# Antibody Fv mutations at the surface of DsrE

The target is the bacterial sulfur reduction protein DsrE, or possibly one domain of it. The binding site spans strand residues, adjoining loops and a lysine-rich helix, mixing charged side chains and exposed backbone with hydrophobic patches.

Target sequence: MDKTLAFIITKDKHINYIVGLVSAAAKKNYDIKIFIMDRGVFLTENDKFISIIKKNNIGNVSVCEYSCNVNGVSSRTKEFNYASQFENAKMINKLKKHDRIVLF

Starting antibody Fv: VH: EVQLLESGGGLVQPGGSLRLSCAASGFTFRFFDMSWVRQAPGKGLEWVSTINSNGNLTYDAESVKGRFTISRDNSKNTLYLQMNSLRAEDTAVYYCAKLGSGWFVSSEFENAAPWGQGTLVTVSS VL: QSALTQPRSVSGSPGQSVTISCTGTRSDIEELEDVSWYQQHPGKAPKVIIYDDSERPSGVPDRFSGSKSGNTASLTISGLQAEDEADYYCSADADKRMLFGGGTKVTVL

The two are predicted to dock like this:
């Protein structure tokens, strides 16, 4: 049974746990979507995180552009989608009742 | 400019194999679930197979399950369809299509991606 | 045996409106999701004219409109023109499986 598993990452603490859990989920039959906001945007500069996204071919990674600006994260990685607040709201509205959400 | 370009079609005998490719350009390929859709001569559109954006989940029409395998390479912006044990009823133009509007709606150009021109597969003795 | 039922043909005179229905045939589907409409002229690939139930891509005239209620979607073509003569297909998503209608031929009289 395949399910959408949405990771909402708001903190840069416990990066190894986040990387480990995302990597483990990628090896299972989940349709993985990742949304990164607030201080979580520092993950977009973390080589371990970028590596697991590439290795597992995870294409649905969205990063809050406003959070990047507020936290001084100016680098951009082609593997990530940098989205406005409006685009992020539309993304959340597309989650279905049976989708699972994991908050960090 | 958004483009989808199918290739790999041809004439093949029943029981034979073909591999179709679809080169995508002008949009962020890895954001979208992708499908193969076929149209037999004089007939309507028929869904064949879907692969999710991450490439880890696949969905096949019952008529092709076990014979066709969809795959993708997001680093090359390419969608594939491996077709084995081909039958006469598989004769059709095969189209590569973007499924739905995608979860990350970044641009209407990406959501309105045109269908490709298709590639003809003919299964005949 | 299409998963979505469409009329086989509809016709109208130039300047009139025509509406094409698209109705789910499966009893386990109470609401269509992610409805799209495609226009196909003879010998050509399908072209997306409506996506996300009612959204119109750039370059598609505003005389094309889509709507959806429950297990039925509709495409309306107002101000019918000769170039609108084509086959029209609807699609909907069912757990990543595309459902297609059987197609409707629009004739401009």
């Amino acid at each position: 049974m395949d399910k959408t598993l949405a990771f909402i990452i708001t903190k840069d603490k416990h990066i190894n746990y986040i990387v480990g859990l995302v990597s483990a989920a990628a090896k299972k039959n989940y349709d993985i979507k990742i949304f990164i906001m607030d201080r979580g945007v520092f993950l977009t500069e973390n080589d371990k995180f970028i590596s697991i996204i590439k290795k597992n071919n995870i294409g649905n990674v969205s990063v809050c552009e406003y959070s990047c600006n507020v936290n001084g994260v100016s680098s951009r990685t082609k593997e990530f989608n940098y989205a406005s607040q409006f685009e992020n709201a539309k993304m959340i509205n597309k989650l279905k009742k049976h989708d699972r959400i994991v908050l960090f | 400019e958004v483009q989808l370009l199918e290739s790999g079609g041809g004439l093949v005998q029943p029981g034979g194999s073909l591999r179709l490719s679809c080169a995508a350009s002008g949009f962020t390929f890895r954001f979208f679930d992708m499908s193969w859709v076929r149209q037999a001569p004089g007939k309507g559109l028929e869904w064949v197979s879907t692969i999710n954006s991450n490439g880890n989940l696949t969905y096949d029409a019952e008529s092709v399950k076990g014979r066709f395998t969809i795959s993708r390479d997001n680093s090359k912006n390419t969608l594939y369809l491996q077709m084995n044990s081909l039958r006469a009823e598989d004769t059709a133009v095969y189209y590569c299509a973007k499924l739905g509007s995608g979860w990350f709606v970044s641009s209407e150009f990406e959501n309105a991606a045109p269908w490709g021109q298709g590639t003809l597969v003919t299964v005949s003795s | 045996q299409s998963a979505l039922t469409q009329p086989r043909s509809v016709s109208g005179s130039p300047g009139q409106s025509v509406t094409i229905s698209c109705t789910g045939t499966r009893s386990d589907i109470e609401e269509l999701e992610d409805v799209s409409w495609y226009q196909q002229h003879p010998g050509k690939a399908p072209k997306v004219i409506i996506y996300d139930d009612s959204e119109r891509p750039s370059g598609v005239p505003d005389r094309f409109s889509g709507s959806k209620s429950g297990n039925t979607a509709s495409l309306t073509i107002s101000g019918l023109q000769a170039e609108d003569e084509a086959d029209y297909y609807c699609s909907a998503d069912a757990d990543k499986r595309m459902l297609f209608g059987g197609g409707t031929k629009v004739t401009v009289l």

All structures and changes in binding described here come from computation, not experiment. H: and L: mark the binder's heavy and light chains, each numbered sequentially, and residues without a prefix belong to the target.

At the start, CDR-H1 lies near Gly59 and Asn81, CDR-H2 forms hydrogen bonds around Asp31 and Asn60, and CDR-H3 reaches Met91 and Leu95. The light chain adds salt bridges to Asp31 and Lys96. Each candidate is built from the running best, initially this design, and compared with it.

## 1. H:p.Tyr59Arg

The CDR-H2 mutation H:p.Tyr59Arg is predicted to be harmless but brings no gain. Tyrosine rests against Asp2 and hydrogen-bonds to it, whereas arginine only grazes Met1 and forms no salt bridge with the aspartate. The Asp2 contact appears dispensable, and the starting design remains the running best.

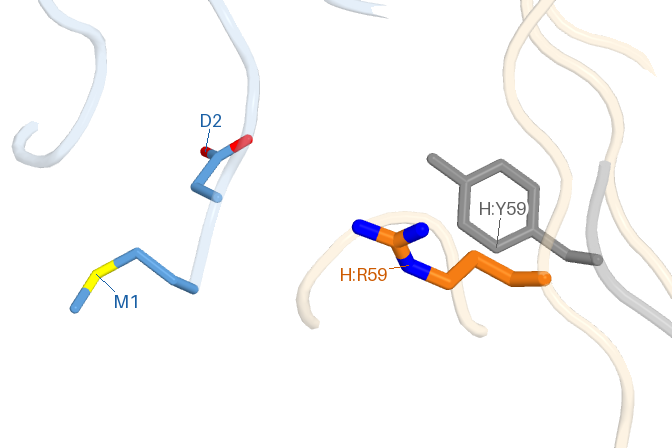
H:p.Tyr59Arg near Met1 and Asp2, with the old side chain in gray, the new one in orange and target residues in blue. Here and below, any dashes link polar atoms that lie close in one sampled model; the text counts only contacts that most of the models share.

## 2. H:p.Phe31Pro

H:p.Phe31Pro, in CDR-H1, gives a better predicted binder. Phenylalanine lies against Gly59 and Asn81, while the smaller proline settles against Asn60. Neighboring loop residues lose hydrogen bonds to the backbone of Lys28 and Lys78, so the gain may owe more to removing an awkward aromatic ring than to added contact. This candidate becomes the running best.

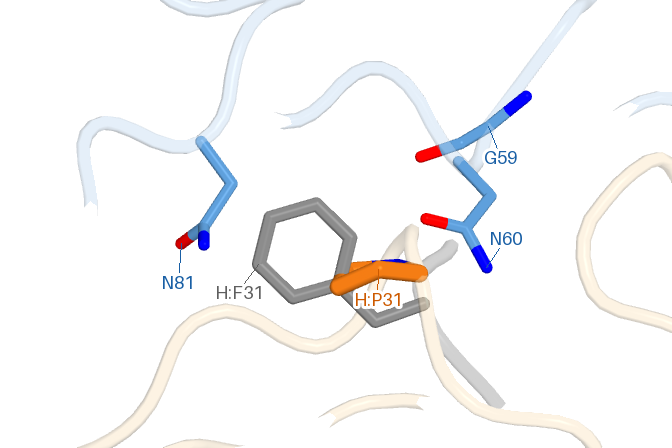
H:p.Phe31Pro beside Gly59, Asn60 and Asn81.

## 3. H:p.Phe104Gly

With H:p.Phe104Gly in CDR-H3, the ranking is essentially unchanged. The ring's contacts with Asn81 and Met91 fade, and H:Gly102 loses its hydrogen bond to Lys94. However, H:Trp103 gains a bond to the Ile34 backbone and H:Ser106 meets Glu87, suggesting that the loop compensates. Phenylalanine is kept.

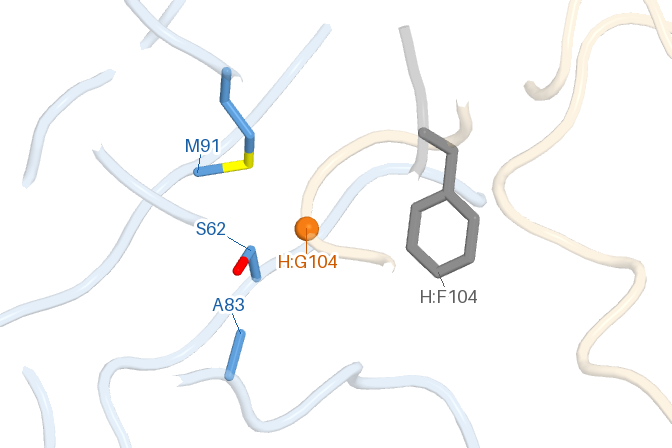
H:p.Phe104Gly near Ser62, Ala83 and Met91, with the old binder superimposed on the new pose.

## 4. H:p.Asn52Arg

H:p.Asn52Arg is predicted to destabilize the complex severely. The CDR-H2 asparagine hydrogen-bonds to Asp31, but the arginine variant cannot be placed reliably on the target, so its contacts cannot be interpreted. Although its charge complements aspartate, arginine may be too long for this position. The mutation is discarded.

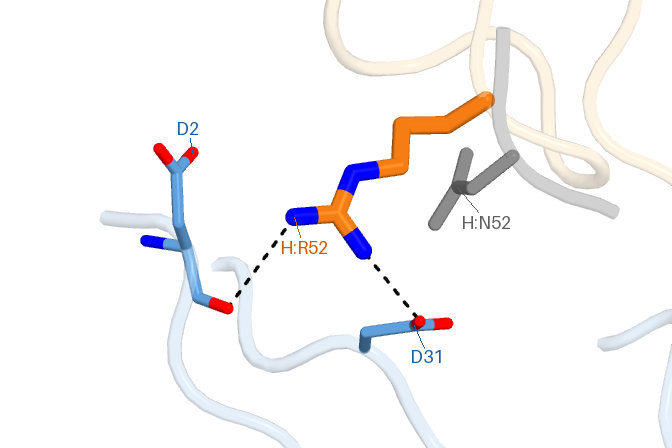
H:p.Asn52Arg with Asp2 and Asp31.

## 5. H:p.Pro31Thr

Predicted binding holds steady with H:p.Pro31Thr. Proline's contact with Asn60 becomes a backbone hydrogen bond, and H:Arg30 gains bonds to Asn81 and the Lys78 backbone. The tie suggests that proline's rigidity is not required, but the running best retains it.

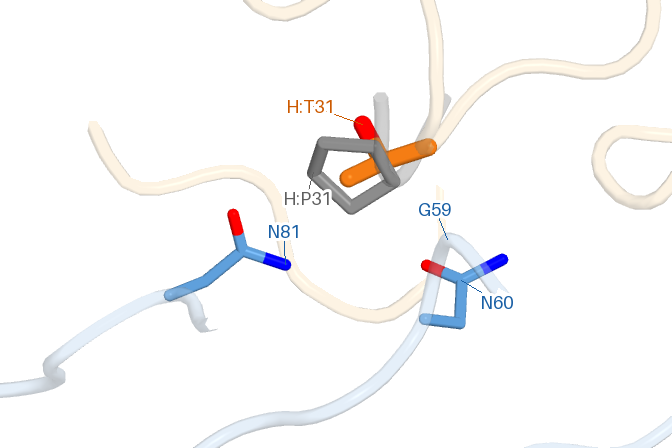
H:p.Pro31Thr alongside Gly59, Asn60 and Asn81.

## 6. H:p.Asn54Met

The CDR-H2 mutation H:p.Asn54Met is predicted to stabilize the complex. Asparagine hydrogen-bonds with Asn57 and the Gly59 backbone, whereas methionine nestles against Asp31, Ile32 and Ile58. A flexible, nonpolar side chain plausibly suits these isoleucines better than an amide does. Elsewhere, the H:Pro31 backbone bonds to Asn60 and L:Glu33 pairs with the target's Lys96, while L:Lys96 loses its salt bridge to Asp31. Methionine is carried forward.

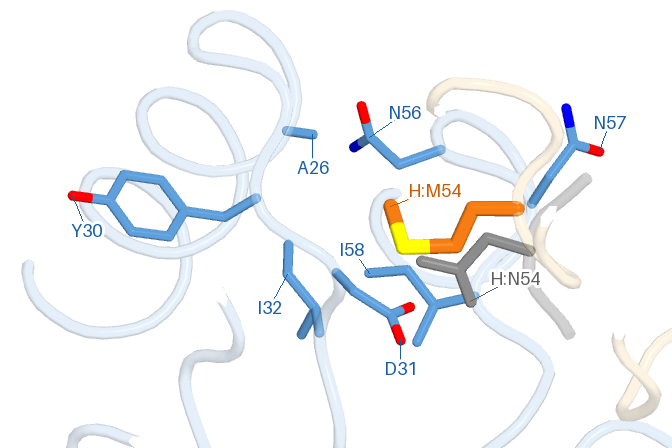
H:p.Asn54Met among Ala26, Asp31, Ile32, Asn57 and Ile58.

## 7. H:p.Arg30Glu

H:p.Arg30Glu reverses a charge in CDR-H1 and ranks about level with the running best. Both side chains lie against Gly59, and neither forms a salt bridge. Charge therefore seems to matter little here, and arginine stays.

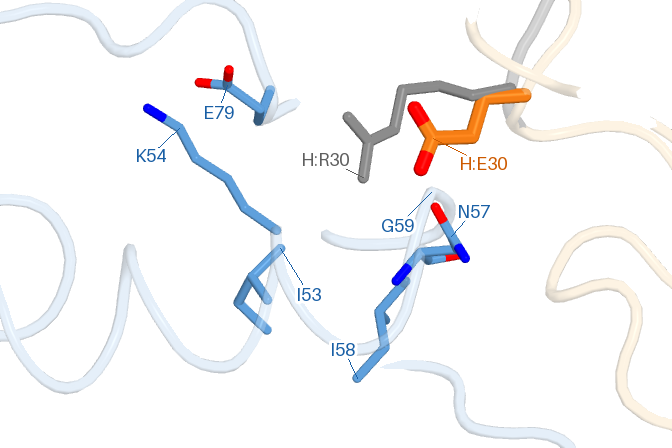
H:p.Arg30Glu near Asn57, Ile58, Gly59 and Glu79.

## 8. H:p.Ser53Tyr

H:p.Ser53Tyr yields a much poorer predicted binder. The CDR-H2 serine hydrogen-bonds to Asn60. Tyrosine instead bonds to the Ile32 backbone and spreads across Ile58, Gly59 and Asn60, while H:Met54 loses contact with Ile58. The ring probably crowds its neighbor out of a favorable position, at a cost the new contacts do not repay. Serine is retained.

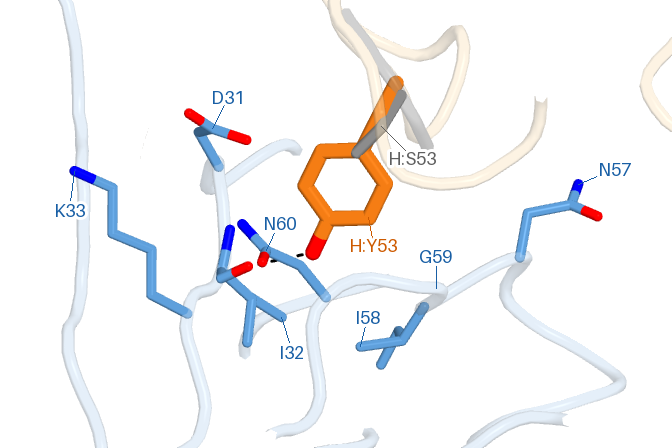
H:p.Ser53Tyr beside Ile32, Ile58, Gly59 and Asn60.

## 9. H:p.Met54Trp

A candidate carrying H:p.Met54Trp ranks far lower. Tryptophan keeps methionine's contacts with Ile32 and Ile58, loses Asp31, and adds Ala26, Asn56 and Asn57. The hydrogen bond from the H:Pro31 backbone to Asn60 also disappears. The rigid indole may be too bulky to fit without shifting the surrounding loops, so hydrophobicity alone seems insufficient. Methionine stays.

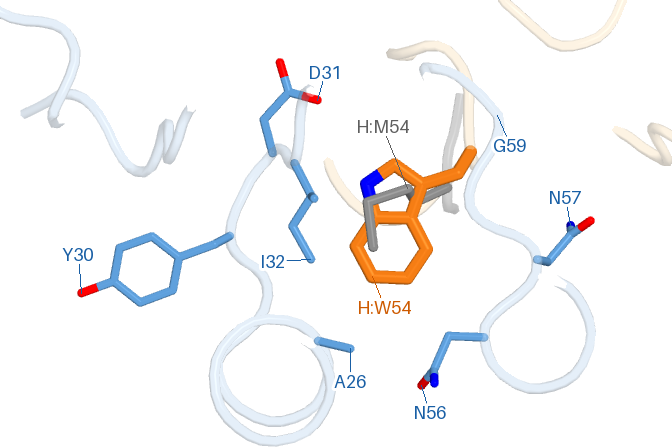
H:p.Met54Trp among Ala26, Asp31, Ile32, Asn56 and Asn57.

## 10. H:p.Asn56Phe

H:p.Asn56Phe, also in CDR-H2, is predicted to be harmful. Asparagine hydrogen-bonds to the Tyr30 backbone, whereas phenylalanine can only lean on Asn29 and Tyr30. Covering exposed backbone without supplying a polar partner is a likely source of the penalty. The mutation is dropped.

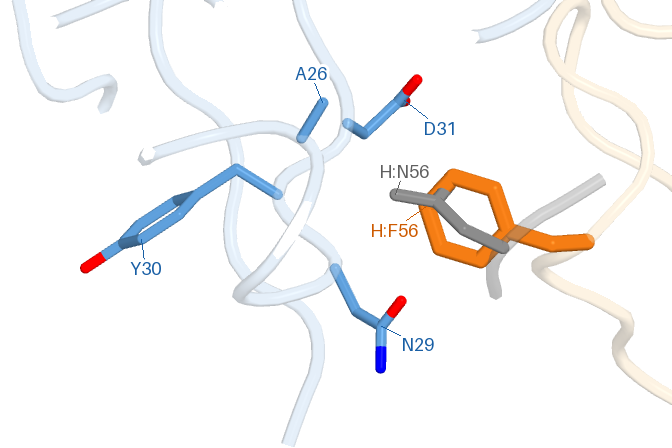
H:p.Asn56Phe next to Ala26, Asn29, Tyr30 and Asp31.

## 11. H:p.Ser101Asp and H:p.Phe104Leu

Together, the CDR-H3 mutations H:p.Ser101Asp and H:p.Phe104Leu are predicted to be neutral. Serine lightly brushes Lys94, and aspartate finds no stable partner. Leucine rests against Asn81, which phenylalanine only skims in the running best. The separate effects cannot be resolved, and neither mutation is adopted.

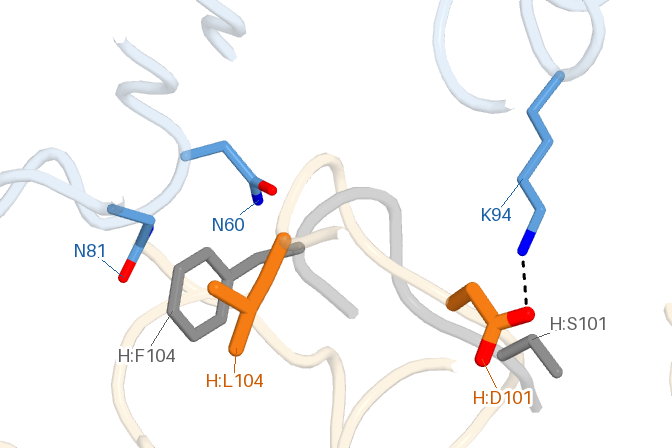
H:p.Phe104Leu and H:p.Ser101Asp with Asn60, Asn81 and Lys94.

## 12. H:p.Ser101Glu

H:p.Ser101Glu makes no appreciable difference to predicted binding. Unlike serine, the longer glutamate lies along Lys94 and forms a salt bridge with it. Such a pair may do little more than offset the cost of drawing both charges out of water. The running best is unchanged.

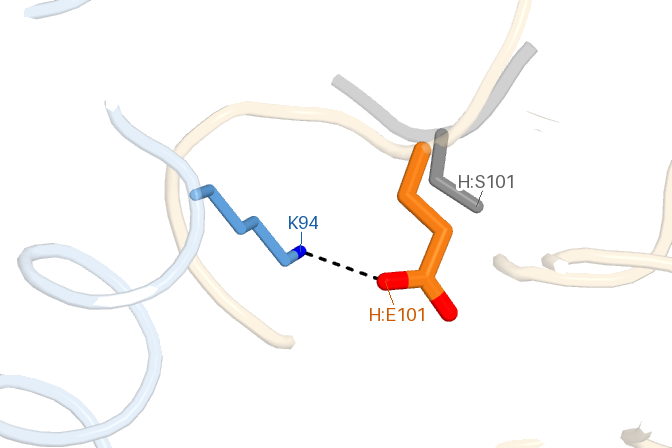
H:p.Ser101Glu facing Lys94.

## 13. H:p.Tyr59Gln

The candidate with H:p.Tyr59Gln ranks neither higher nor lower. Glutamine gives up tyrosine's contact and hydrogen bond with Asp2 and makes only glancing contact with Met1, while L:Lys96 regains its salt bridge to Asp31. As with arginine, losing Asp2 has no evident net cost. Tyrosine remains.

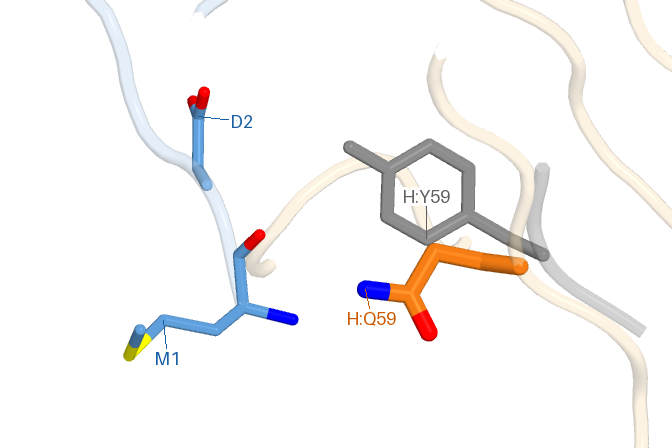
H:p.Tyr59Gln near Met1 and Asp2.

## 14. H:p.Pro31Lys

H:p.Pro31Lys is predicted to be harmless, without improving on proline. Lysine preserves the backbone hydrogen bond to Asn60 and extends to Asn81, touching it and bonding to it. Proline, threonine and lysine thus perform similarly, consistent with a position that works mainly through its backbone. Proline is kept.

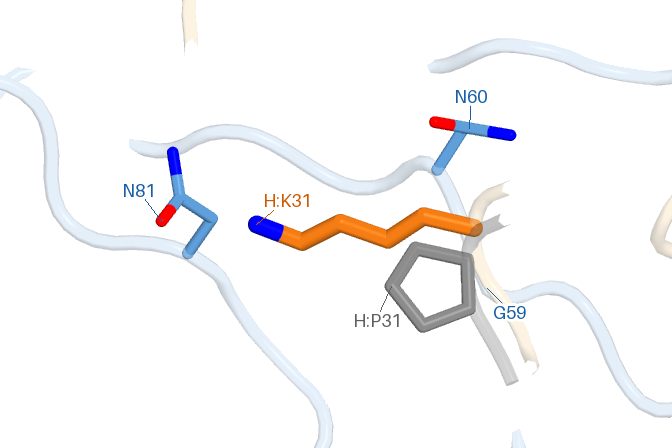
H:p.Pro31Lys beside Gly59, Asn60 and Asn81.

## 15. L:p.Lys96Trp

In CDR-L3, L:p.Lys96Trp is predicted to be helpful. The lysine has no salt bridge in the running best and only grazes Asp2, whereas tryptophan lies against Asp31. H:Asn56 also gains contact with Asn29, H:Leu57 with Lys3, and H:Arg30 with the Ile58 backbone. Replacing an unpaired charge near this lysine-rich surface with a broad ring may let the Fv sit more snugly. This candidate becomes the running best.

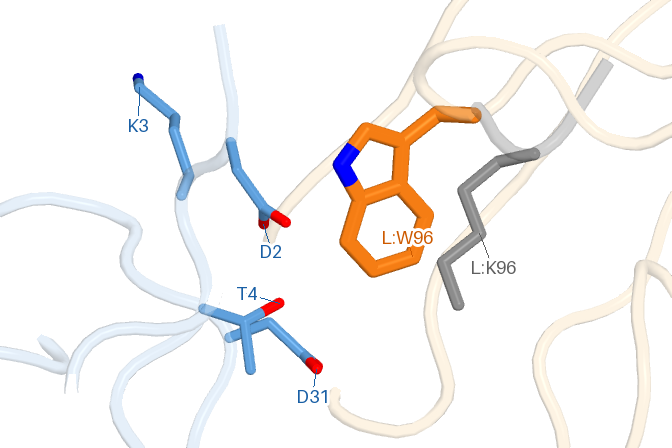
L:p.Lys96Trp near Asp2, Lys3, Thr4 and Asp31.

## 16. H:p.Arg30His and H:p.Trp103Asn

Combining H:p.Arg30His in CDR-H1 with H:p.Trp103Asn in CDR-H3 is predicted to destabilize the complex greatly. Histidine touches Gly59 in place of arginine's contacts with Ile58 and Glu79. Tryptophan fits among Lys33, Ile34, Phe35, Asn60, Met91 and Leu95 and hydrogen-bonds to the Met91 backbone, but asparagine scarcely reaches Asn60. H:Phe104 shifts toward Lys33 and Ile34, and H:Gly102 exchanges its bond to Lys94 for one to Lys33.

Losing the indole from this largely hydrophobic patch is the likelier cause, since H:Arg30 tolerates glutamate, although neither mutation is tested alone. Both are discarded.

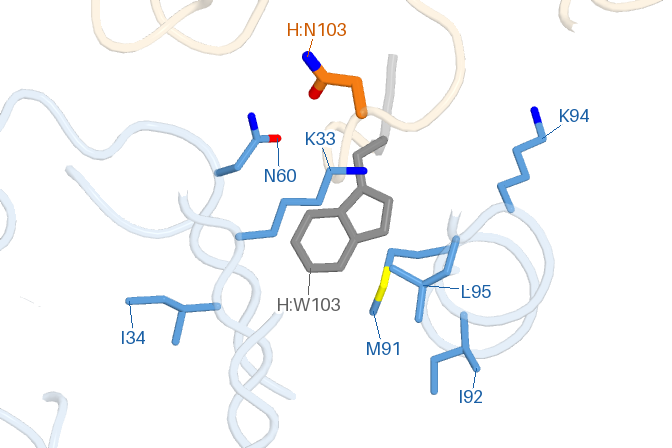
H:p.Trp103Asn among Lys33, Ile34, Asn60, Met91 and Leu95.

## 17. H:p.Pro31Gln and H:p.Phe104Ile

The candidate pairing H:p.Pro31Gln with H:p.Phe104Ile ranks higher. Glutamine keeps the backbone hydrogen bond to Asn60. Isoleucine retains phenylalanine's contacts with Asn60 and Asn81 but trades Met91 for Ser62, and H:Arg30 moves its backbone partner from Ile58 to Lys78. These modest changes do not clearly explain the gain, and neither mutation can be credited alone. Both are carried forward.

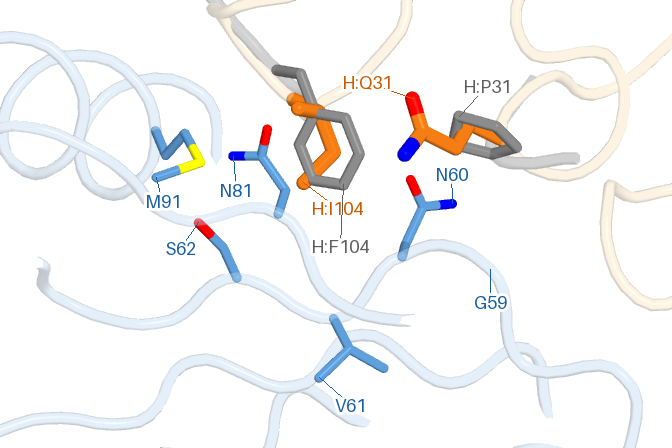
H:p.Phe104Ile and H:p.Pro31Gln with Gly59, Asn60, Ser62, Asn81 and Met91.

## What the predictions favor at this site

The best design overall is candidate 17, which differs from the start by H:p.Phe31Gln, H:p.Asn54Met, H:p.Phe104Ile and L:p.Lys96Trp. It is a far better predicted binder than the starting Fv, and its interface is modelled with confidence.

Final Fv sequence: VH: EVQLLESGGGLVQPGGSLRLSCAASGFTFRQFDMSWVRQAPGKGLEWVSTINSMGNLTYDAESVKGRFTISRDNSKNTLYLQMNSLRAEDTAVYYCAKLGSGWIVSSEFENAAPWGQGTLVTVSS VL: QSALTQPRSVSGSPGQSVTISCTGTRSDIEELEDVSWYQQHPGKAPKVIIYDDSERPSGVPDRFSGSKSGNTASLTISGLQAEDEADYYCSADADWRMLFGGGTKVTVL

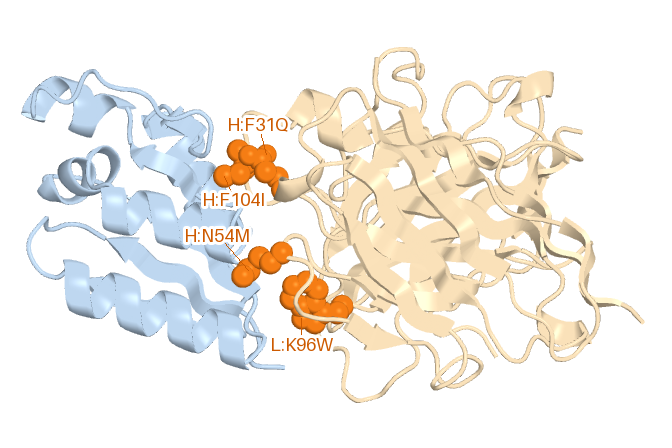
The final complex, with the target in pale blue, the binder in pale orange and side chains that differ from the start as orange spheres.

The predictions favor a binder with well-fitted hydrophobic anchors. H:Met54 supplies a flexible, medium-sized side chain against Ala26, Ile32 and Ile58. H:Trp103 appears to anchor CDR-H3 against Phe35, Met91 and Leu95, although the evidence comes from a double mutant. Beside Asp31, L:Trp96 is preferred to lysine.

Around H:Met54, the models favor compact polar side chains that hydrogen-bond to the target: H:Asn52 to Asp31, H:Ser53 to Asn60, and H:Asn56 to the Tyr30 backbone. Acidic light-chain residues, L:Glu33, L:Asp34 and L:Asp93, pair with the target's Lys96, but their contribution is untested.

Positions H:30, H:59, H:101 and H:104 are more permissive, and H:31 accepts several nonaromatic residues that let its backbone meet Asn60. The changes to avoid are arginine at H:52, the bulky aromatics tried at H:53, H:54 and H:56, and probably a small polar residue at H:103. An added salt bridge or a wider contact area does not by itself improve predicted binding at this site.